Nanobody variants against a TetR-family transcriptional regulator from Slackia heliotrinireducens

Target, a TetR-family transcriptional regulator (possibly one domain of it): MARKRNEETVAAIRKAAFEIMLESGYVACTYTELAKLTGIPRTTVQHYLPEKNMIANEFMSCIAELCLQHGRMLAGEDQRPVVVYFLTGQTSHGLYYSTPGLRQFLLDVSASRDLQYAVTPDFYDWYLQMQDIEAPDVCDSVQDAMTFDNGGVYEVHYKCIKDGRVPNIAFLNRRALETLAGIMGVSSEEFDDVVKRYSIDNDTLLKAGAELAAKLRP
Starting binder, a nanobody of 126 residues: QVQLQESGGGLVQAGGSLRLSCAASGNVFGIKITGWYRQAPGKERELVASISSIGLTNYADSVKGRFTISRDNAKNTVYLQMNSLKPEDTAVYYCAAALTPSRGGRPLLEEEYNYWGQGTQVTVSS

The predicted pose of the binder on its target:
């Protein structure tokens, strides 16, 4: 009885939060709005979700999983980690730019270091695991390079969204991956070939993104 | 803050199958990794399988090809499908959950898991 009620409460909160974030971004996802949409008292919502960034983390994780599946599909027989990661990153940006609500969500993340810190690590962990690189042997220089790349990517998103434009998504993902690929031993020649072969134009990415966004609806 | 409850254990003949479930309750929104561990009598507890918040899986060599970890986010439940069971799979199986991913892609160490279930017995007879 109590476990079934807990599942129903968690499911209702998740559904409402995903609906708000998908339509209006993260800042709009307040405890007041969650309580309004679910019919659950605000104090109960806060009990189940004591920090709102946890639901943003879950939302972005669902997006990441969907984009990884799509990136693997696009990679076909070429399942090299650098290829899958490059396609996954392009797919992810295409998805976030595909609707006004997801653009607002990406803007909200790009404006908040606390939220960026809460949501970013899974893709770097995935990539390092695919290259069989052992933590904690990742030195401070590698961590600084990852921070540099991640910070640069979010700054570009912030500026582009405020300016009302979409960045060159393939170029941005090339820049985001370049340092990590080099650290992982992917030669400049191999990386250039991956970029040449697997760069996707913005219009194609935005169309795929809109189709994928429909799958996020609870 | 998070409670984990395992189910699905029992007695099965060699070559058979079982599916274990790990249901999470409480403040489940922060779980980054869920893992299954097992401990046979007189042995150290060992990782069997884990799954991350983005669906990345890891398996012990002894179970690859026979066991499959999966999750159902709507039910906050992680499953371990165990096929082609052998007597050496006999153990108490524990579910564990962590709020932080490993840094640098390394699988989590056992001590990095924040929450543990009480365990479920799996016995494989010959």
């Amino acid at each position: 009885m109590a476990r079934k009620r807990n599942e129903e409460t968690v499911a209702a909160i998740r559904k409402a939060a995903f609906e708000i974030m998908l339509e209006s971004g993260y800042v709009a996802c307040t405890y007041t709005e969650l309580a309004k949409l679910t019919g659950i008292p605000r104090t109960t919502v806060q009990h189940y979700l004591p920090e709102k960034n946890m639901i943003a983390n879950e939302f972005m994780s669902c997006i990441a999983e969907l984009c990884l599946q799509h990136g693997r599909m696009l990679a076909g027989e070429d399942q090299r980690p650098v290829v899958v990661y490059f396609l996954t990153g392009q797919t992810s940006h295409g998805l976030y730019y595909s609707t006004p609500g997801l653009r607002q969500f990406l803007l909200d993340v790009s404006a908040s270091r606390d939220l960026q810190y809460a949501v970013t690590p899974d893709f770097y962990d995935w990539y390092l695991q695919m290259q069989d690189i052992e933590a904690p042997d990742v030195c401070d220089s590698v961590q600084d390079a990852m921070t540099f790349d991640n910070g640069g990517v979010y700054e570009v998103h912030y500026k582009c969204i405020k300016d009302g434009r979409v960045p060159n998504i393939a170029f941005l993902n090339r820049r985001a991956l370049e340092t990590l690929a080099g650290i992982m031993g992917v030669s400049s020649e191999e990386f250039d070939d991956v970029v040449k072969r697997y760069s996707i134009d913005n219009d194609t990415l935005l169309k795929a993104g809109a189709e994928l966004a429909a799958k996020l609806r609870p | 803050q998070v409670q984990l409850q395992e189910s699905g254990g029992g007695l099965v003949q060699a070559g058979g199958s079982l599916r274990l479930s790990c249901a999470a309750s409480g403040n489940v929104f922060g779980i980054k990794i869920t893992g299954w561990y097992r401990q046979a009598p007189g042995k150290e507890r060992e990782l069997v399988a884990s799954i991350s918040s983005i669906g990345l899986t890891n398996y012990a060599d002894s179970v690859k090809g026979r066991f499959t970890i999966s999750r159902d986010n709507a039910k906050n439940t992680v499953y371990l499908q165990m096929n082609s069971l052998k007597p050496e799979d006999t153990a108490v199986y524990y579910c564990a959950a962590a709020l932080t991913p490993s840094r640098g892609g390394r699988p989590l160490l056992e001590e990095e898991y924040n929450y543990w279930g009480q365990g479920t017995q799996v016995t494989v007879s010959s």

Residues were numbered sequentially along each chain as shown, so the nanobody numbers follow no antibody scheme. Every complex described here was modelled, and every ranking of binding was predicted from such models; nothing was measured, and whether any design binds is unknown. Each variant was compared with the incumbent, the best design up to that point.

TetR-family proteins are typically DNA-binding repressors. The modelled site lay mostly on helices of the target, with a short loop at Leu49 and Pro50. One part was largely apolar, with Val10, Ile13, Tyr48, Leu49, Met54 and Ile55 gathered near Arg14. Another part was acidic, with Glu65, Asp122, Asp125 and Asp137.

In the starting design, binder Phe29 in CDR1 sat among the apolar residues, flanked by Asn27 against Pro50 and Val28 against Val10. Binder Lys32 formed a salt bridge with Asp122, framework Arg71 with Glu65, and CDR3 Arg106 with Asp137. In CDR2, Ser53 hydrogen-bonded to Asp122, while Ile54 and Leu56 added apolar contact. Framework Asn73, through its backbone, and Asn76 both hydrogen-bonded to Arg14.

The first variant carried P101S, in CDR3. It ranked higher than the starting design and became the incumbent. Pro101 had made only slight contact with target Pro121 and Asp122; Ser101 lay against Pro121 and hydrogen-bonded to Asp122. The likely benefit was a small polar group where proline had offered none to the acid.

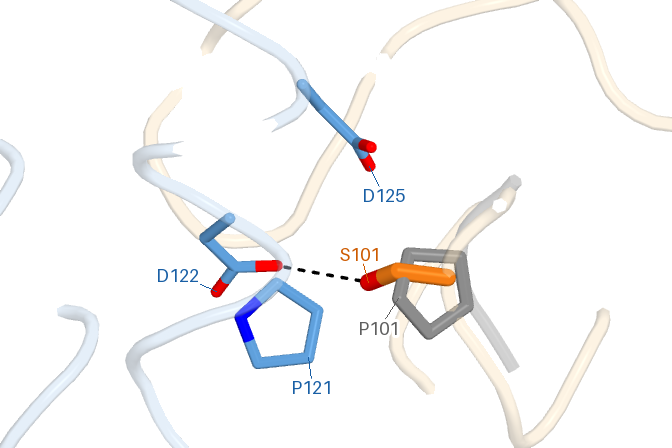
Close-up of P101S, with the old side chain in gray, the new one in orange and target residues Pro121, Asp122 and Asp125 in blue. In every panel, a dashed line is a polar contact in that particular model; the text goes by what most predictions agree on, which may be fewer bonds.

The next variant carried F29Y, in CDR1. It ranked far lower, and the incumbent stayed. Phe29 had been in contact with Val10, Ile13, Arg14, Tyr48, Leu49, Met54, Ile55 and Glu58, whereas the model with Tyr29 gave no reliable placement. Tyrosine keeps the aromatic ring but adds a hydroxyl, which may have been poorly suited to such apolar surroundings.

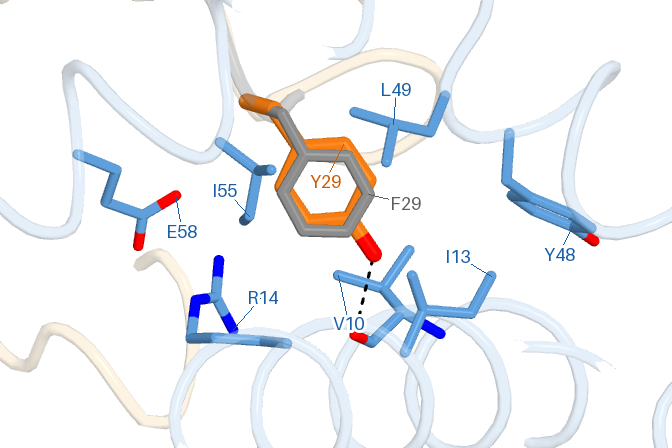
Close-up of F29Y with target residues Val10, Ile13, Arg14, Tyr48, Leu49, Ile55 and Glu58.

S101Q returned to CDR3 position 101. This variant ranked level with the incumbent, which was kept. Gln101 still lay against Pro121, but its side chain hydrogen-bonded to the backbone of Ala118 instead of to Asp122. One polar contact had replaced another, which may be why the ranking hardly moved.

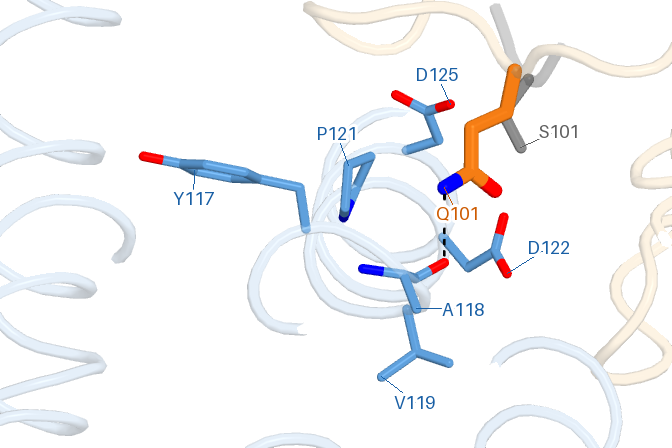
Close-up of S101Q with target residues Tyr117, Ala118, Val119, Pro121, Asp122 and Asp125.

G30A placed a methyl group on a CDR1 glycine. The variant ranked lower and was not carried forward. Residue 30 made only marginal contact with target Met54 before and after, but the modelled binder shifted as a whole. Ser53 exchanged its hydrogen bond to Asp122 for one to target Asn57, Thr57 of the binder gained one to Gln129, and Arg71 lost its salt bridge with Glu65. Even a small side chain here may have disturbed the fit.

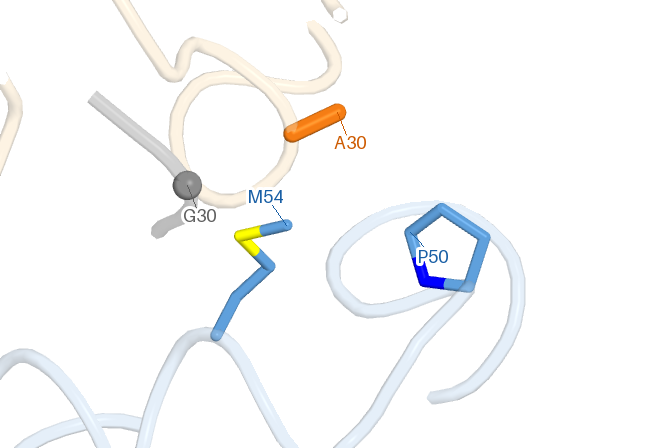
Close-up of G30A with target residues Pro50 and Met54.

G26Q changed another glycine, at the start of the CDR1 region. It ranked far lower, leaving the incumbent in place. Gly26 had only brushed Asn6, Val10 and Tyr48, and with Gln26 the binder could not be placed with confidence. Glutamine is much larger than glycine, so crowding against these residues is a plausible cause.

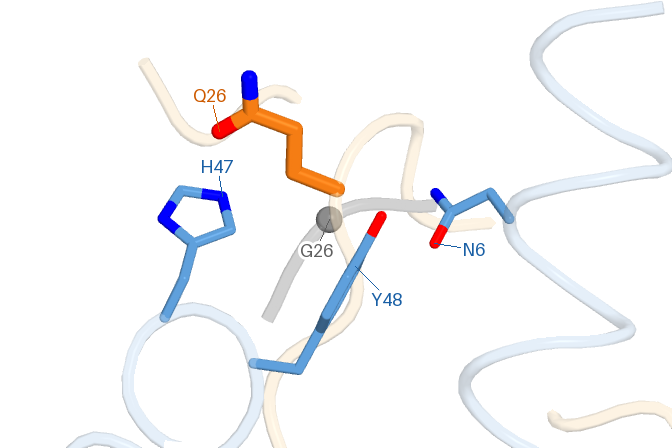
Close-up of G26Q with target residues Asn6, His47 and Tyr48.

F29L kept position 29 apolar but removed the ring. This variant also ranked far lower, and Phe29 was retained. The broad contacts of Phe29 gave way to a model without a dependable arrangement. Leucine is as greasy as the site would seem to ask, so the contacts do not explain the size of the drop.

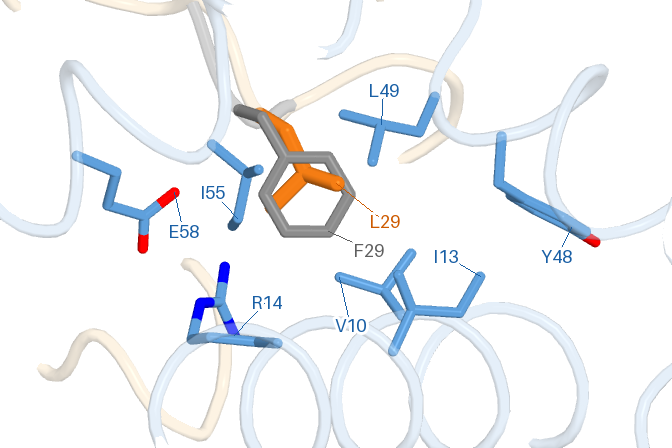
Close-up of F29L with target residues Val10, Ile13, Arg14, Tyr48, Leu49, Ile55 and Glu58.

S101D put an acid at CDR3 position 101. The variant ranked lower, and Ser101 stayed. Ser101 had hydrogen-bonded to Asp122 and touched Pro121; no trustworthy position was obtained with Asp101. The probable problem was charge, since a negative side chain had been set beside the target's own Asp122.

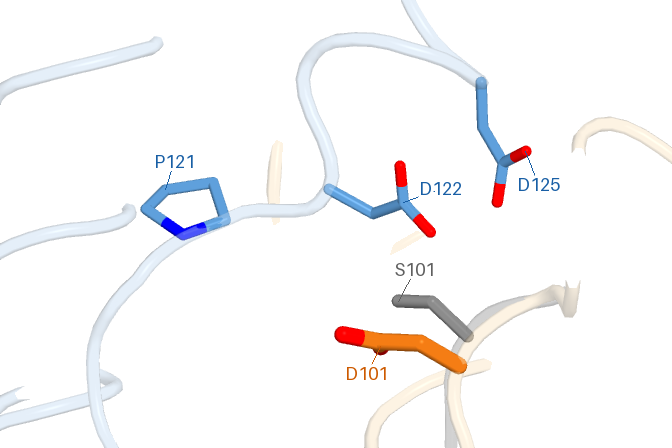
Close-up of S101D with target residues Pro121, Asp122 and Asp125.

The following variant combined I54Y in CDR2 with G104S in CDR3. It ranked far lower, and neither edit was kept. Ile54 had lain against Ser61, Ala64 and Asp122, while Gly104 had grazed Asp125, Leu128, Ile133, Cys139 and Gln143. The new model was too uncertain to show what either replacement did. Both edits added bulk, but because they were made together, the drop cannot be assigned to one of them.

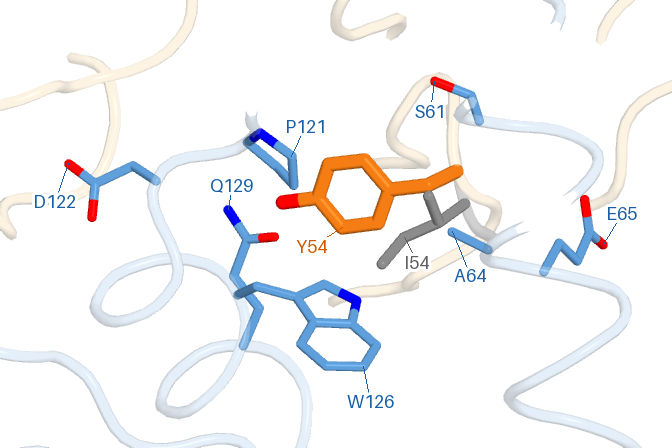
Close-up of I54Y with target residues Ser61, Ala64, Glu65, Pro121, Asp122, Trp126 and Gln129.

F29I tested a branched apolar side chain at position 29. It ranked higher and became the incumbent. Ile29 kept contact with Val10, Leu49, Met54 and Ile55 but gave up those with Ile13, Arg14, Tyr48 and Glu58. Nearby, the side chain of Asn27 gained a hydrogen bond to the backbone of His47. That gain may have helped, though the contacts do not show why isoleucine succeeded where the equally apolar leucine had not.

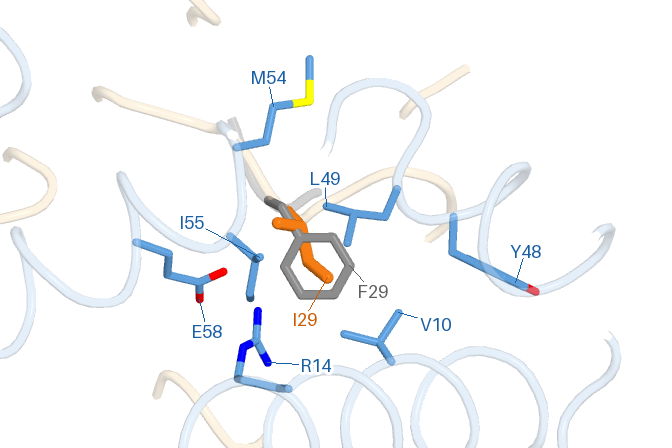
Close-up of F29I with target residues Val10, Arg14, Tyr48, Leu49, Met54, Ile55 and Glu58.

L99Y changed a CDR3 residue that had no steady contact with the target. The variant ranked higher and was carried forward. Tyr99 lay against Met54, and the backbone of Gly30 gained a hydrogen bond to Glu58. The larger aromatic side chain probably supplied apolar contact that leucine had not.

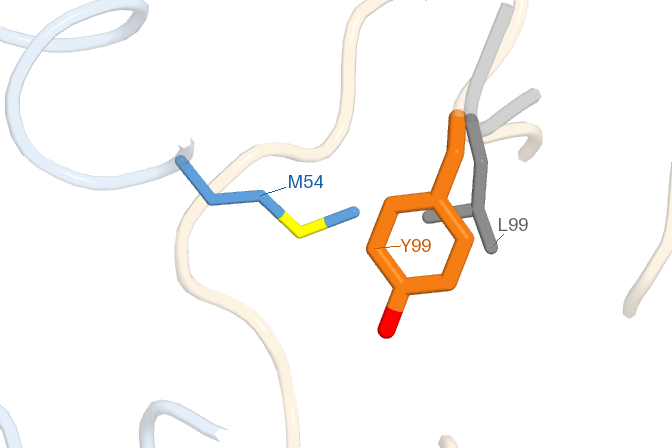
Close-up of L99Y with target residue Met54.

N27W replaced a polar CDR1 residue with a large aromatic one. It ranked far lower, so Asn27 remained. The side chain of Asn27 had hydrogen-bonded to the backbone of His47; with Trp27, no arrangement could be relied on. Tryptophan is far bulkier and could not be expected to replace the amide's polar contact, a likely reason for the fall.

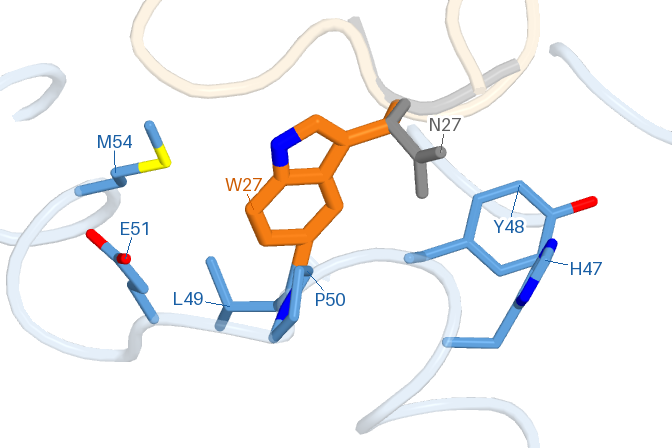
Close-up of N27W with target residues His47, Tyr48, Leu49, Pro50, Glu51 and Met54.

The next variant paired N58R in CDR2 with S102V in CDR3. It ranked higher, and both edits entered the incumbent. Asn58 had scarcely met Gln129, whereas Arg58 formed a salt bridge with Asp125 and lay along Gln129. Ser102 lost its hydrogen bond to Asp125 on becoming Val102, which instead made contact with Pro121 and Asp125. The backbone hydrogen bond from Gly105 to Asp125 also disappeared. The new opposite-charge pairing probably outweighed these losses, but the edits were not tested apart.

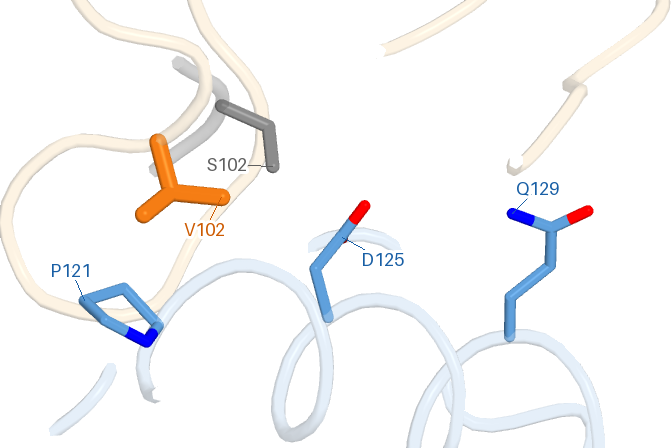
Close-up of S102V with target residues Pro121, Asp125 and Gln129.

S101P and V102S were then made together, restoring the starting residues at both CDR3 positions. This variant ranked lower, and Ser101 and Val102 were kept. Pro101 had no steady contact in place of the hydrogen bond from Ser101 to Asp122, and Ser102 met Pro121 and Asp125 only lightly. Loss of contact at both positions fits the decline, without showing how much each contributed.

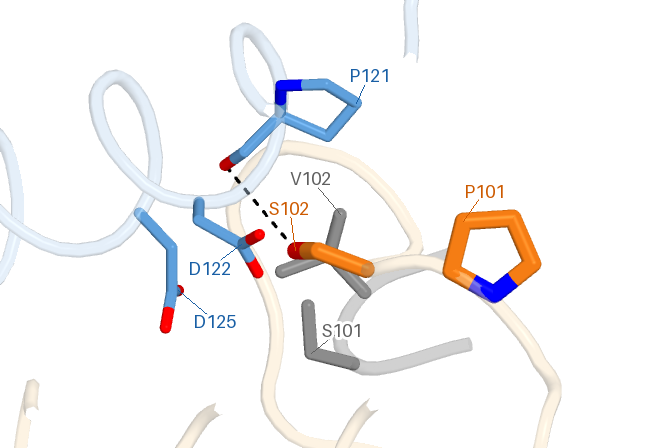
Close-up of V102S and S101P with target residues Pro121, Asp122 and Asp125.

I29G removed the side chain at position 29. The variant ranked far lower, and Ile29 stayed. Ile29 had touched Val10, Arg14, Leu49, Met54 and Ile55, and the glycine model offered no dependable view of the interface. Glycine has no side chain with which to fill this apolar site, which probably accounts for the loss.

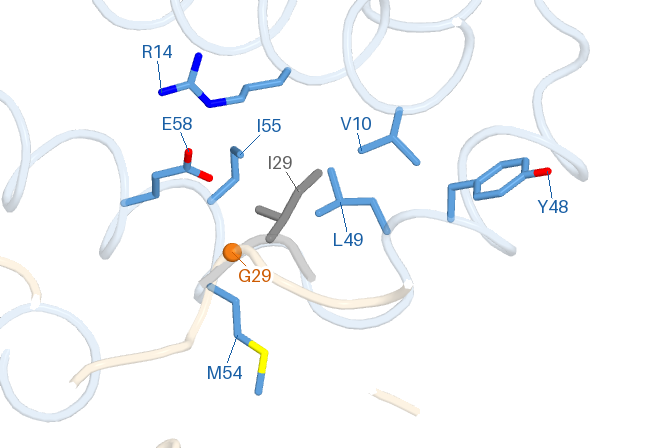
Close-up of I29G with target residues Val10, Arg14, Tyr48, Leu49, Met54, Ile55 and Glu58.

G30K placed a long, positively charged side chain at position 30. It ranked far lower, and the incumbent was unchanged. The backbone of Gly30 had hydrogen-bonded to Glu58, but the position of Lys30 could not be modelled with confidence. Lysine's charge is opposite to that of Glu58, so size is the likelier difficulty, in keeping with the smaller drop for alanine.

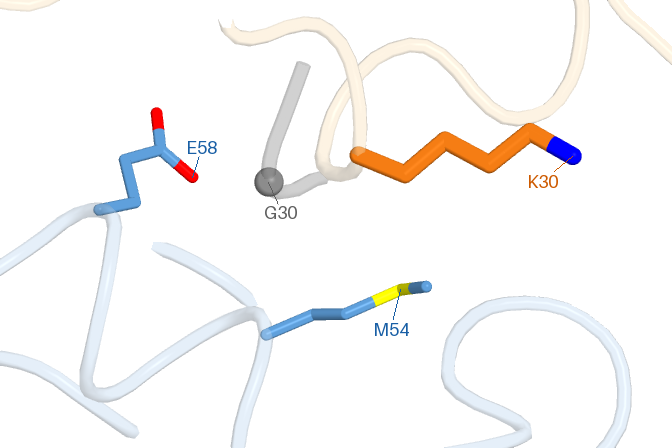
Close-up of G30K with target residues Met54 and Glu58.

The best design overall carried P101S, F29I, L99Y, N58R and S102V: QVQLQESGGGLVQAGGSLRLSCAASGNVIGIKITGWYRQAPGKERELVASISSIGLTRYADSVKGRFTISRDNAKNTVYLQMNSLKPEDTAVYYCAAAYTSVRGGRPLLEEEYNYWGQGTQVTVSS

It ranked far higher than the starting design in predicted binding, and its interface was modelled with confidence. Lys32 kept its salt bridge with Asp122 and Arg71 its own with Glu65, while Arg58 added one with Asp125. The starting salt bridge from Arg106 to Asp137 was no longer among the contacts.

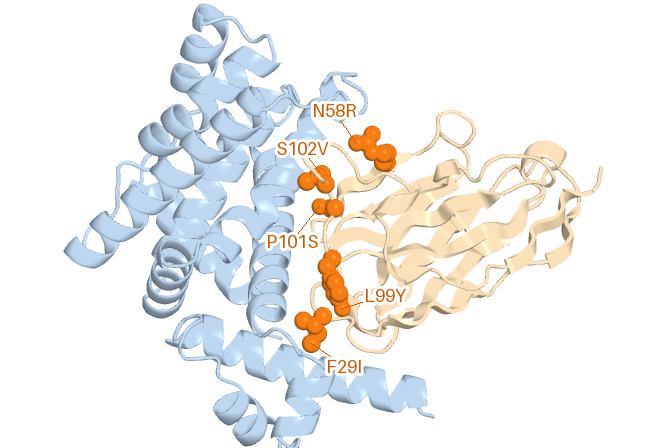
The whole final complex, with the target in pale blue, the binder in pale orange and the side chains that differ from the start as orange spheres.

Taken together, the predictions favored a binder that matched the target's apolar patch on one side and its acids on the other. Position 29 carried much of the first task and was exacting: isoleucine ranked above phenylalanine, while tyrosine, leucine and glycine all fell far behind, so being apolar was not enough. Beside it, the predictions favored asparagine over tryptophan at position 27, and glycine at positions 26 and 30, where added side chains ranked lower. Tyrosine at position 99 was favored for its reach to Met54.

Toward Asp122 and Asp125, the predictions favored small or neutral polar side chains at position 101, where serine and glutamine ranked level, and disfavored an added acid. Arginine at 58 and valine at 102 were favored as a pair, with their separate worth unresolved. Lys32 and Arg71 were never varied, but their salt bridges suggest that positive charge suits this acidic surface. Ile54 made broad contact in the final model and seems worth keeping, although the only evidence against tyrosine there came from a variant that also changed Gly104.